# Side-chain swaps in a minibinder against protein-L-isoaspartate O-methyltransferase

The surface this binder covers is mostly helical: a patch of leucines, an isoleucine and a tyrosine, bordered by glutamates, lysines and an arginine. It belongs to a protein-L-isoaspartate O-methyltransferase from Gammaproteobacteria. The 85-residue minibinder meets it with its first two helices and the loop between them.

Target sequence: MVETLLEGQLPEKVLEVGTGCGYQTAILSKLVKRVYSIERIEALLAKARERFRALKCRNIRAKYGDGNRGWPEHAPYDGIIVSAAPMGVPAQLLEQLQVNGKLIIPVGRSGEQQLLSIFRTEDGFEEKRLDWVSFVPMIEGVG

Starting binder: SLSFYARAVLYLMDFFAKDPEIAPAIAYNTALSFINILKRSGGNKKEFEFLIKRAKKYRNDKKLKKSQRKAFQKVVKALKKRMRQ

Folding the sequences together gives this model.
Amino acid sequence: MVETLLEGQLPEKVLEVGTGCGYQTAILSKLVKRVYSIERIEALLAKARERFRALKCRNIRAKYGDGNRGWPEHAPYDGIIVSAAPMGVPAQLLEQLQVNGKLIIPVGRSGEQQLLSIFRTEDGFEEKRLDWVSFVPMIEGVG
Amino acid sequence: SLSFYARAVLYLMDFFAKDPEIAPAIAYNTALSFINILKRSGGNKKEFEFLIKRAKKYRNDKKLKKSQRKAFQKVVKALKKRMRQ
Repeated sequence: MVETLLEGQLPEKVLEVGTGCGYQTAILSKLVKRVYSIERIEALLAKARERFRALKCRNIRAKYGDGNRGWPEHAPYDGIIVSAAPMGVPAQLLEQLQVNGKLIIPVGRSGEQQLLSIFRTEDGFEEKRLDWVSFVPMIEGVG
Repeated sequence: SLSFYARAVLYLMDFFAKDPEIAPAIAYNTALSFINILKRSGGNKKEFEFLIKRAKKYRNDKKLKKSQRKAFQKVVKALKKRMRQ
């Protein structure tokens, strides 16, 4: 997942949907200029922020929020990585992707999820289907 | 000095070693992703040897949980495999 995001041109500004425990977030912060991360579960975000402070990660902005909406205030993003599986690609994430940017997202229902790599061109989007995967469902709203 | 992706592998190993709350499967799968990138980007044998030495240090570090040490053994295997290819 992360390897596909970083393949080719290295992104500078990245949106992560699903902060989780903050491990991937912290690693991304060492590799790209700026990380924006959204977590729908407040308790998970609180623990991740403790890790970011302990690790002195200074280029992460994380918020409690609905990942389906992205984070338009800081868009566009050179890369977007999603760690939960929606039934289809959220339109707002595509809209927030920079030209020549990549969106890495698992799509489908439990047991039928495929990882997608979506590249934005000047004329639209190019989709590559990658491995079959198993991610938690992407749930609307906050919890 | 290490290349960009070799530093990434080093960082994720050091971070995982310091934080036993990180699930070993997450740590290993993340490491494998960056090891694959390092191989495709032309990482040299000396970089792989350096990373293998660090992974073995953690694998053998009795201060780490057994589950962490097992994950580092998987990292050692992945690094050795890509160095030889």

All the structures and binding outcomes here come from computation, not from measurement. Each candidate makes one or more swaps in the binder and is compared with the baseline, the best design up to that point.

Candidate 1. Phe4→Ile changes a residue in the binder's first helix that rests against the target's Leu10 and Leu31. The predicted effect is positive, and the swap is carried forward. Isoleucine keeps only the Leu31 contact. A compact aliphatic group may fit here more easily than a ring, though the contacts alone do not explain the gain.

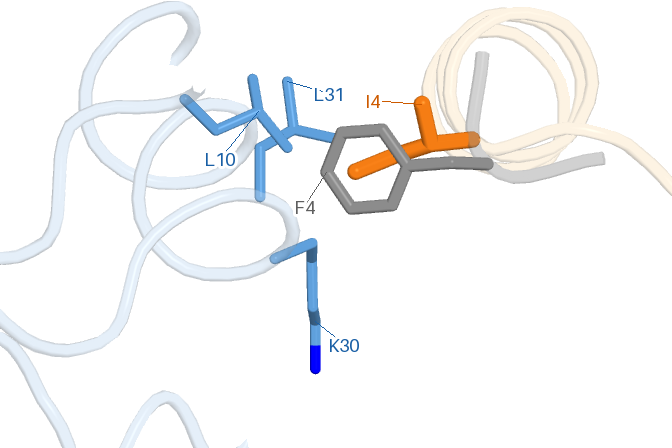
Phe4→Ile near target Leu10, Lys30 and Leu31, with the old side chain in gray, the new one in orange and target residues in blue. Each close-up shows one of several predicted models, with close polar atoms joined by dashes; the text counts only contacts that most of the models share.

Candidate 2. Asp19→Tyr and Ile22→Trp both alter the loop, where the aspartate forms a salt bridge with target Arg51 and the isoleucine touches target Tyr23. The modelled interface deteriorates, so the baseline stays. The new tyrosine reaches target Leu55, and the tryptophan spreads over Gly22, Tyr23, Arg51 and Leu55. However, the Arg51 bridge disappears, as do binder Glu21's bridge to target Lys47 and binder Leu12's backbone hydrogen bond to Tyr23. The added bulk probably fails to repay those polar losses.

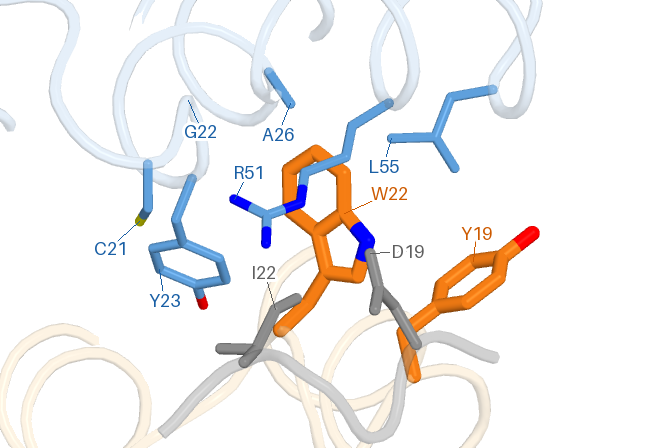
Asp19→Tyr and Ile22→Trp, with target residues including Gly22, Tyr23, Arg51 and Leu55.

Candidate 3. Phe15→Leu replaces a first-helix ring lying among the target's Tyr23, Ala26 and Leu55. The swap is predicted to be tolerated, without a clear gain, and is not kept. Leucine holds on to Tyr23 and Leu55 but loses Ala26, while binder Phe16 comes into contact with Tyr23. Position 15 apparently does not require an aromatic ring.

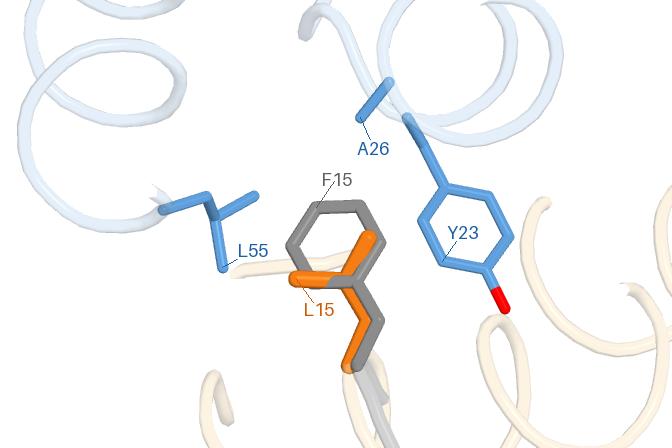
Phe15→Leu beside target Tyr23, Ala26 and Leu55.

Candidate 4. Leu12→Ser shortens a first-helix residue that leans on target Tyr23 and Ile27 and hydrogen-bonds to Tyr23 through its backbone. The modelled interface improves greatly, making this the baseline. Serine keeps the hydrogen bond while giving up leucine's nonpolar contacts. Elsewhere, binder Tyr5, Phe34 and Ile37 gain contacts with target Leu6, Glu3 and Glu7 respectively, and Phe34 leaves target Leu31. One reading is that a smaller residue lets both helices settle differently against the surface.

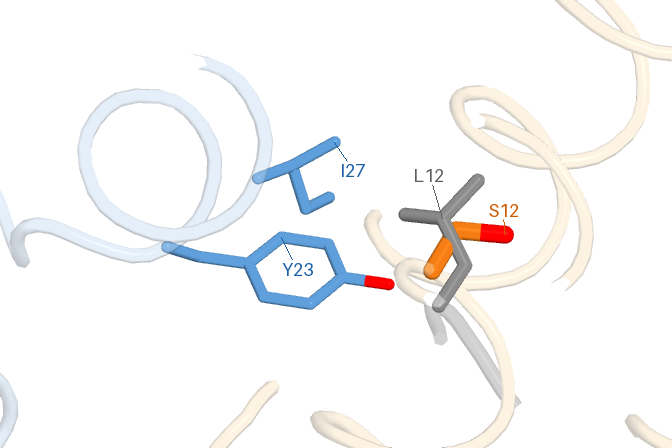
Leu12→Ser with target Tyr23 and Ile27.

Candidate 5. Phe15→His exchanges the ring that now touches target Tyr23, Ala26, Ile27, Lys30 and Leu55. This is expected to hurt badly, and phenylalanine stays. Histidine contacts Tyr23, Arg51 and Leu55 but no longer Ala26, Ile27 or Lys30, and the recently gained contacts of binder Phe34 and Ile37 vanish. Since leucine is tolerated here, the likely problem is placing a polar ring in a greasy site.

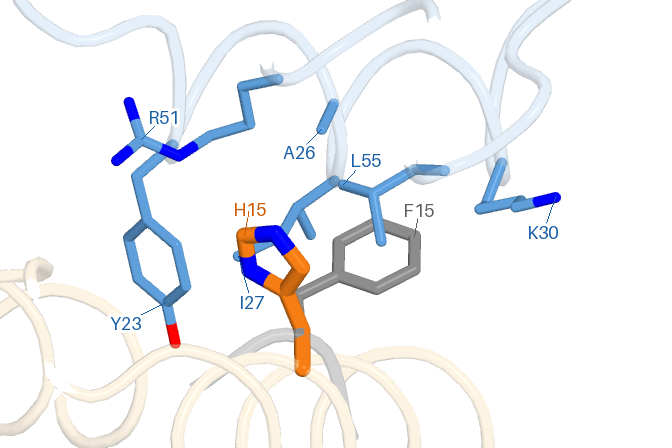
Phe15→His among target Tyr23, Ala26, Ile27, Lys30, Arg51 and Leu55.

Candidate 6. Glu21→Gln neutralizes a loop residue that forms a salt bridge with target Lys47. The predicted effect is neutral, and the baseline is unchanged. Glutamine only grazes target Arg51. The bridge seems to contribute little, as is common for charge pairs that compete with water.

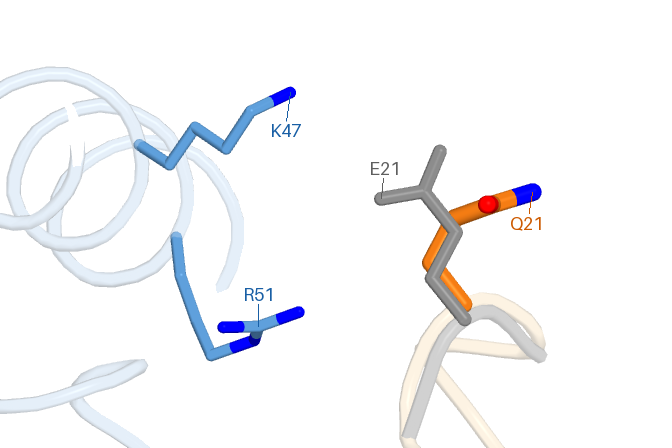
Glu21→Gln near target Lys47 and Arg51.

Candidate 7. Phe15→Ile comes with Ser33→Arg in the second helix. The phenylalanine contacts target Tyr23, Ala26, Ile27, Lys30 and Leu55, and the serine sits against target Glu3. Together they are predicted to be advantageous, and both swaps are kept. Isoleucine retains all those partners except Lys30, arginine lies against Glu3, and binder Ile22 picks up target Arg51. A good nonpolar fit at 15 or a positive charge near Glu3 could be responsible, but neither swap is tested alone.

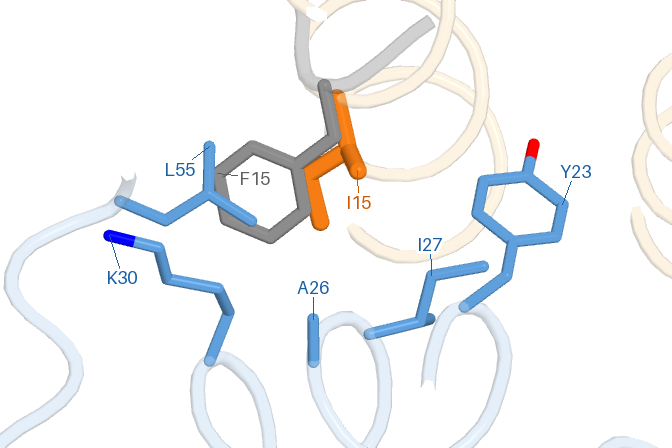
Phe15→Ile with target Tyr23, Ala26, Ile27, Lys30 and Leu55.

Candidate 8. Tyr5→Phe removes the hydroxyl from a first-helix residue that touches target Leu6 and hydrogen-bonds to its backbone. The modelled interface holds steady, and tyrosine remains. Phenylalanine lies against target Leu6 and Glu7, suggesting that ring contact can serve about as well without the hydrogen bond.

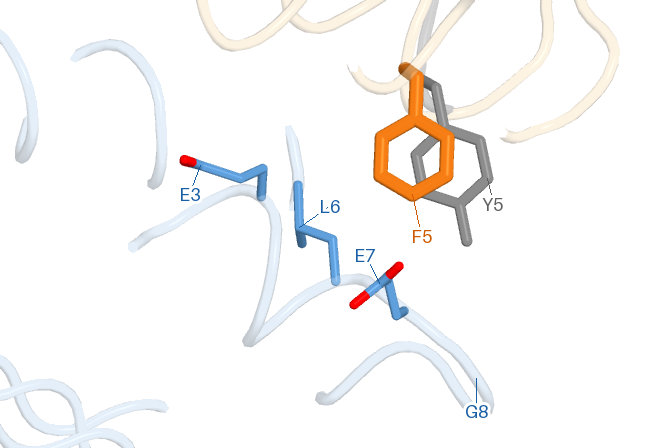
Tyr5→Phe beside target Glu3, Leu6, Glu7 and Gly8.

Candidate 9. Lys18→Tyr sits at the end of the first helix, where lysine rests on target Leu55. It is expected neither to help nor to hurt, and is not adopted. Tyrosine touches target Ala54 and Leu55 and hydrogen-bonds to the Ala54 backbone. Why these additions bring no benefit is unclear from the contacts.

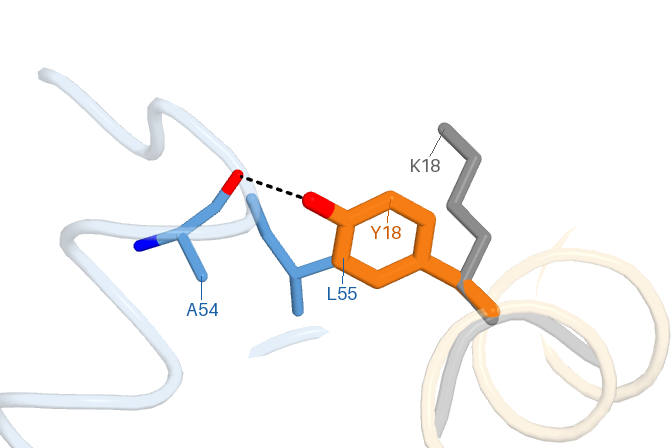
Lys18→Tyr next to target Ala54 and Leu55.

Candidate 10. Ile22→Arg and Arg33→Glu change the loop residue touching target Tyr23 and Arg51 and the helix residue touching target Glu3. The predicted effect is strongly negative, and both are dropped. Arg22 merely brushes target Cys21 and Arg51, while Glu33 puts a negative charge close to Glu3. Binder Tyr5 also loses its hold on target Leu6, and binder Arg40 its salt bridge to target Glu7. Like-charge repulsion is plausible at both sites, as is a cost from leaving Tyr23.

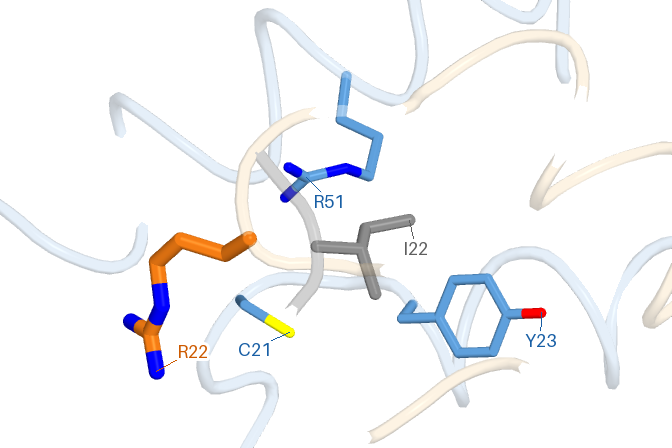
Ile22→Arg near target Cys21, Tyr23 and Arg51.

Candidate 11. Ile22→Lys alters the same loop contact with target Tyr23 and Arg51, this time alone. The swap is predicted to be severely damaging, so isoleucine stays. Lysine touches target Cys21 and Tyr23, but binder Ile15 loses target Leu55 and binder Ile26 loses Tyr23. A flexible, positively charged chain near Arg51 probably unsettles the packing that a compact hydrophobic one supports.

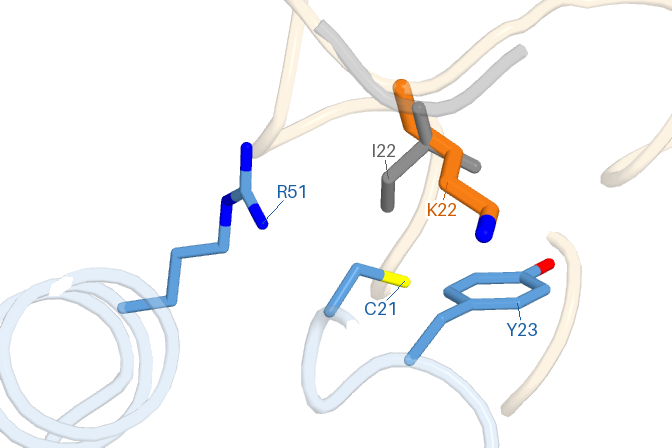
Ile22→Lys with target Cys21, Tyr23 and Arg51.

Candidate 12. Ile15→Val, Glu21→Pro and Phe34→Met span both helices and the loop. Beforehand, Ile15 contacts target Tyr23, Ala26, Ile27 and Leu55, Glu21 only skims target Lys47 and Arg51, and Phe34 covers target Val2, Glu3 and Ile27. The modelled interface deteriorates sharply, and none is kept. Valine trades Leu55 for target Lys30, proline meets target Cys21 and Arg51, and methionine retains only Val2. Thinner hydrophobic coverage or a stiffened loop could be to blame, and the effects cannot be separated.

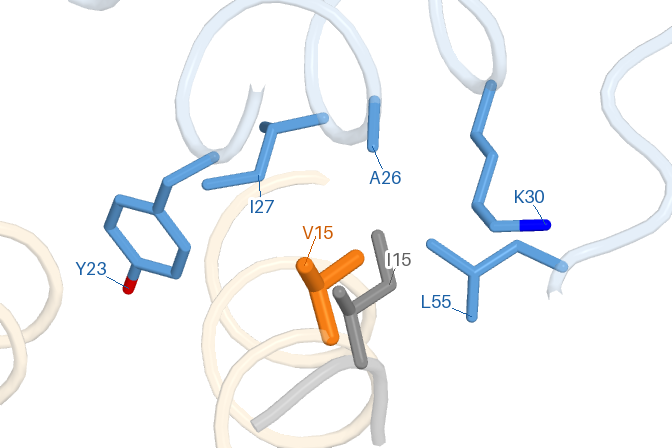
Ile15→Val among target Tyr23, Ala26, Ile27, Lys30 and Leu55.

Candidate 13. Ala27→Met lengthens a second-helix side chain that touches target Tyr23. The predicted effect is negligible, and alanine remains. Methionine meets the same tyrosine, while binder Ile15 slips off target Leu55. There seems to be room for the longer chain, but it finds no new partner.

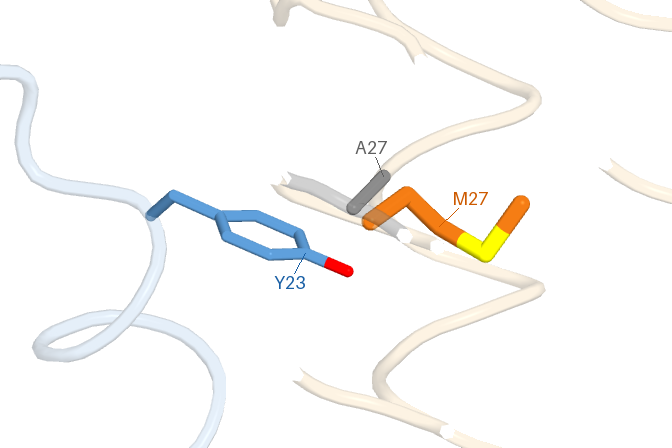
Ala27→Met beside target Tyr23.

Candidate 14. Tyr11→Ala in the first helix joins Ile26→Glu and Ile37→Ala in the second. Tyr11 lies against target Lys30 and Leu31, Ile26 against target Tyr23, and Ile37 against target Glu3 and Glu7. The combination is expected to help and becomes the baseline. Ala11 keeps Lys30, Glu26 keeps Tyr23, and Ala37 keeps Glu3. Binder Ile4 gains target Leu6, binder Tyr5 shifts its hydrogen bond to the Glu3 backbone, and binder Arg40 loses its bridge to Glu7. Less bulk may let the binder reseat itself, though no single swap can take the credit.

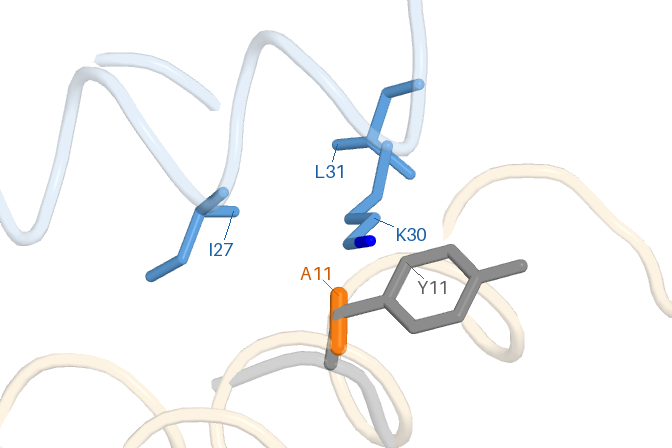
Tyr11→Ala near target Ile27, Lys30 and Leu31.

Candidate 15. Ser12→Met, Ala27→Phe and Ala37→Lys enlarge three helical residues. Ser12 now touches target Ile27 and has its backbone bond to target Tyr23, Ala27 touches that tyrosine, and Ala37 touches target Glu3. The predicted effect is negative, leaving the baseline in place. Met12 contacts target Ile27 without the hydrogen bond, Phe27 hardly reaches Tyr23, and Lys37 forms a salt bridge with target Glu7. Binder Thr30 also loses Tyr23, and binder Arg7 its hydrogen bond to the target's Lys30 backbone. Crowding around Tyr23 may outweigh the new bridge.

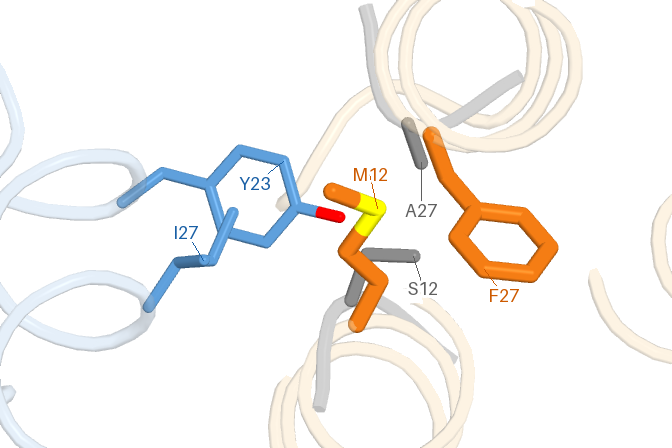
Ser12→Met and Ala27→Phe with target Tyr23 and Ile27.

Candidate 16. Glu21→Gly removes a loop side chain that pairs with target Lys47, and Tyr28→Phe changes a second-helix residue with no lasting target contact. The pair is predicted to be tolerated but offers no clear advantage, so neither is kept. Glycine makes only glancing contact with target Arg51, binder Ile22 loses that arginine, and Phe28 stays out of the interface. Again the Lys47 bridge looks dispensable.

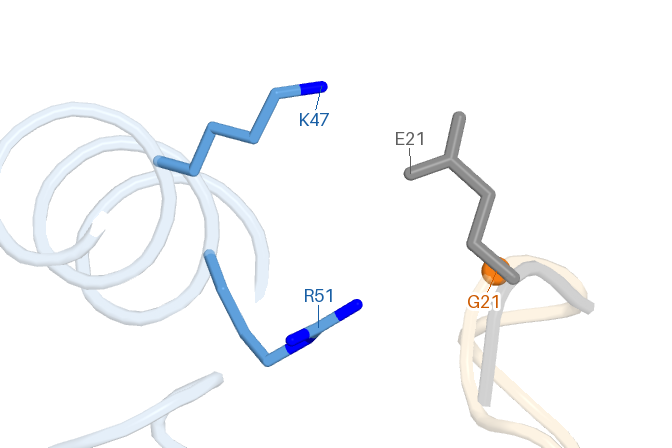
Glu21→Gly near target Lys47 and Arg51.

The best design in the series is candidate 14, which carries Phe4→Ile, Tyr11→Ala, Leu12→Ser, Phe15→Ile, Ile26→Glu, Ser33→Arg and Ile37→Ala. Its interface is predicted with confidence, and it ranks far above the starting binder.

Final binder: SLSIYARAVLASMDIFAKDPEIAPAEAYNTALRFINALKRSGGNKKEFEFLIKRAKKYRNDKKLKKSQRKAFQKVVKALKKRMRQ

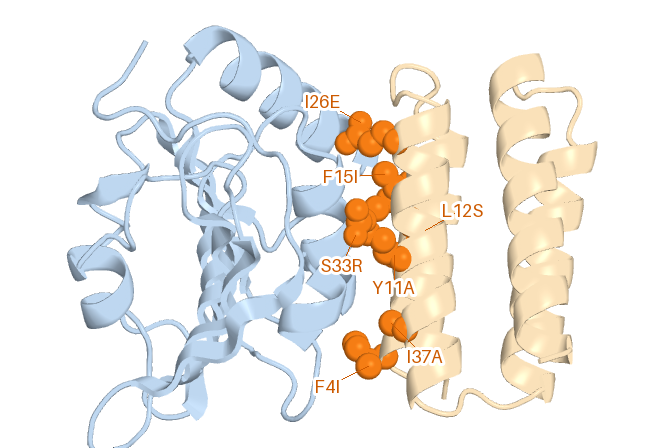
The final complex, with the target in pale blue, the binder in pale orange and side chains that differ from the start as orange spheres.

The predictions favor a binder that fits closely around target Tyr23 and covers the nearby Ala26, Ile27 and Leu31. Binder position 15 needs a substantial hydrophobic side chain: isoleucine, phenylalanine and leucine all serve, histidine does not, and valine appears only in a damaging combination. Position 22 does best with isoleucine among the residues tried. Position 12 favors a small serine with its backbone bond to Tyr23 intact, and position 4 prefers isoleucine to phenylalanine.

Around that core, the best design keeps Phe34 over target Val2 and Ile27, and pairs Asp19 with target Arg51 and Arg33 with target Glu3. It also has alanines at 11 and 37 and glutamate at 26. All these positions are varied only in combinations, so their individual value is less certain. The single swaps at 5, 18, 21 and 27 make little difference. The predictions argue most clearly against a polar ring at 15 and a positive charge at 22, and more tentatively against a negative charge facing Glu3 or several bulky additions around Tyr23.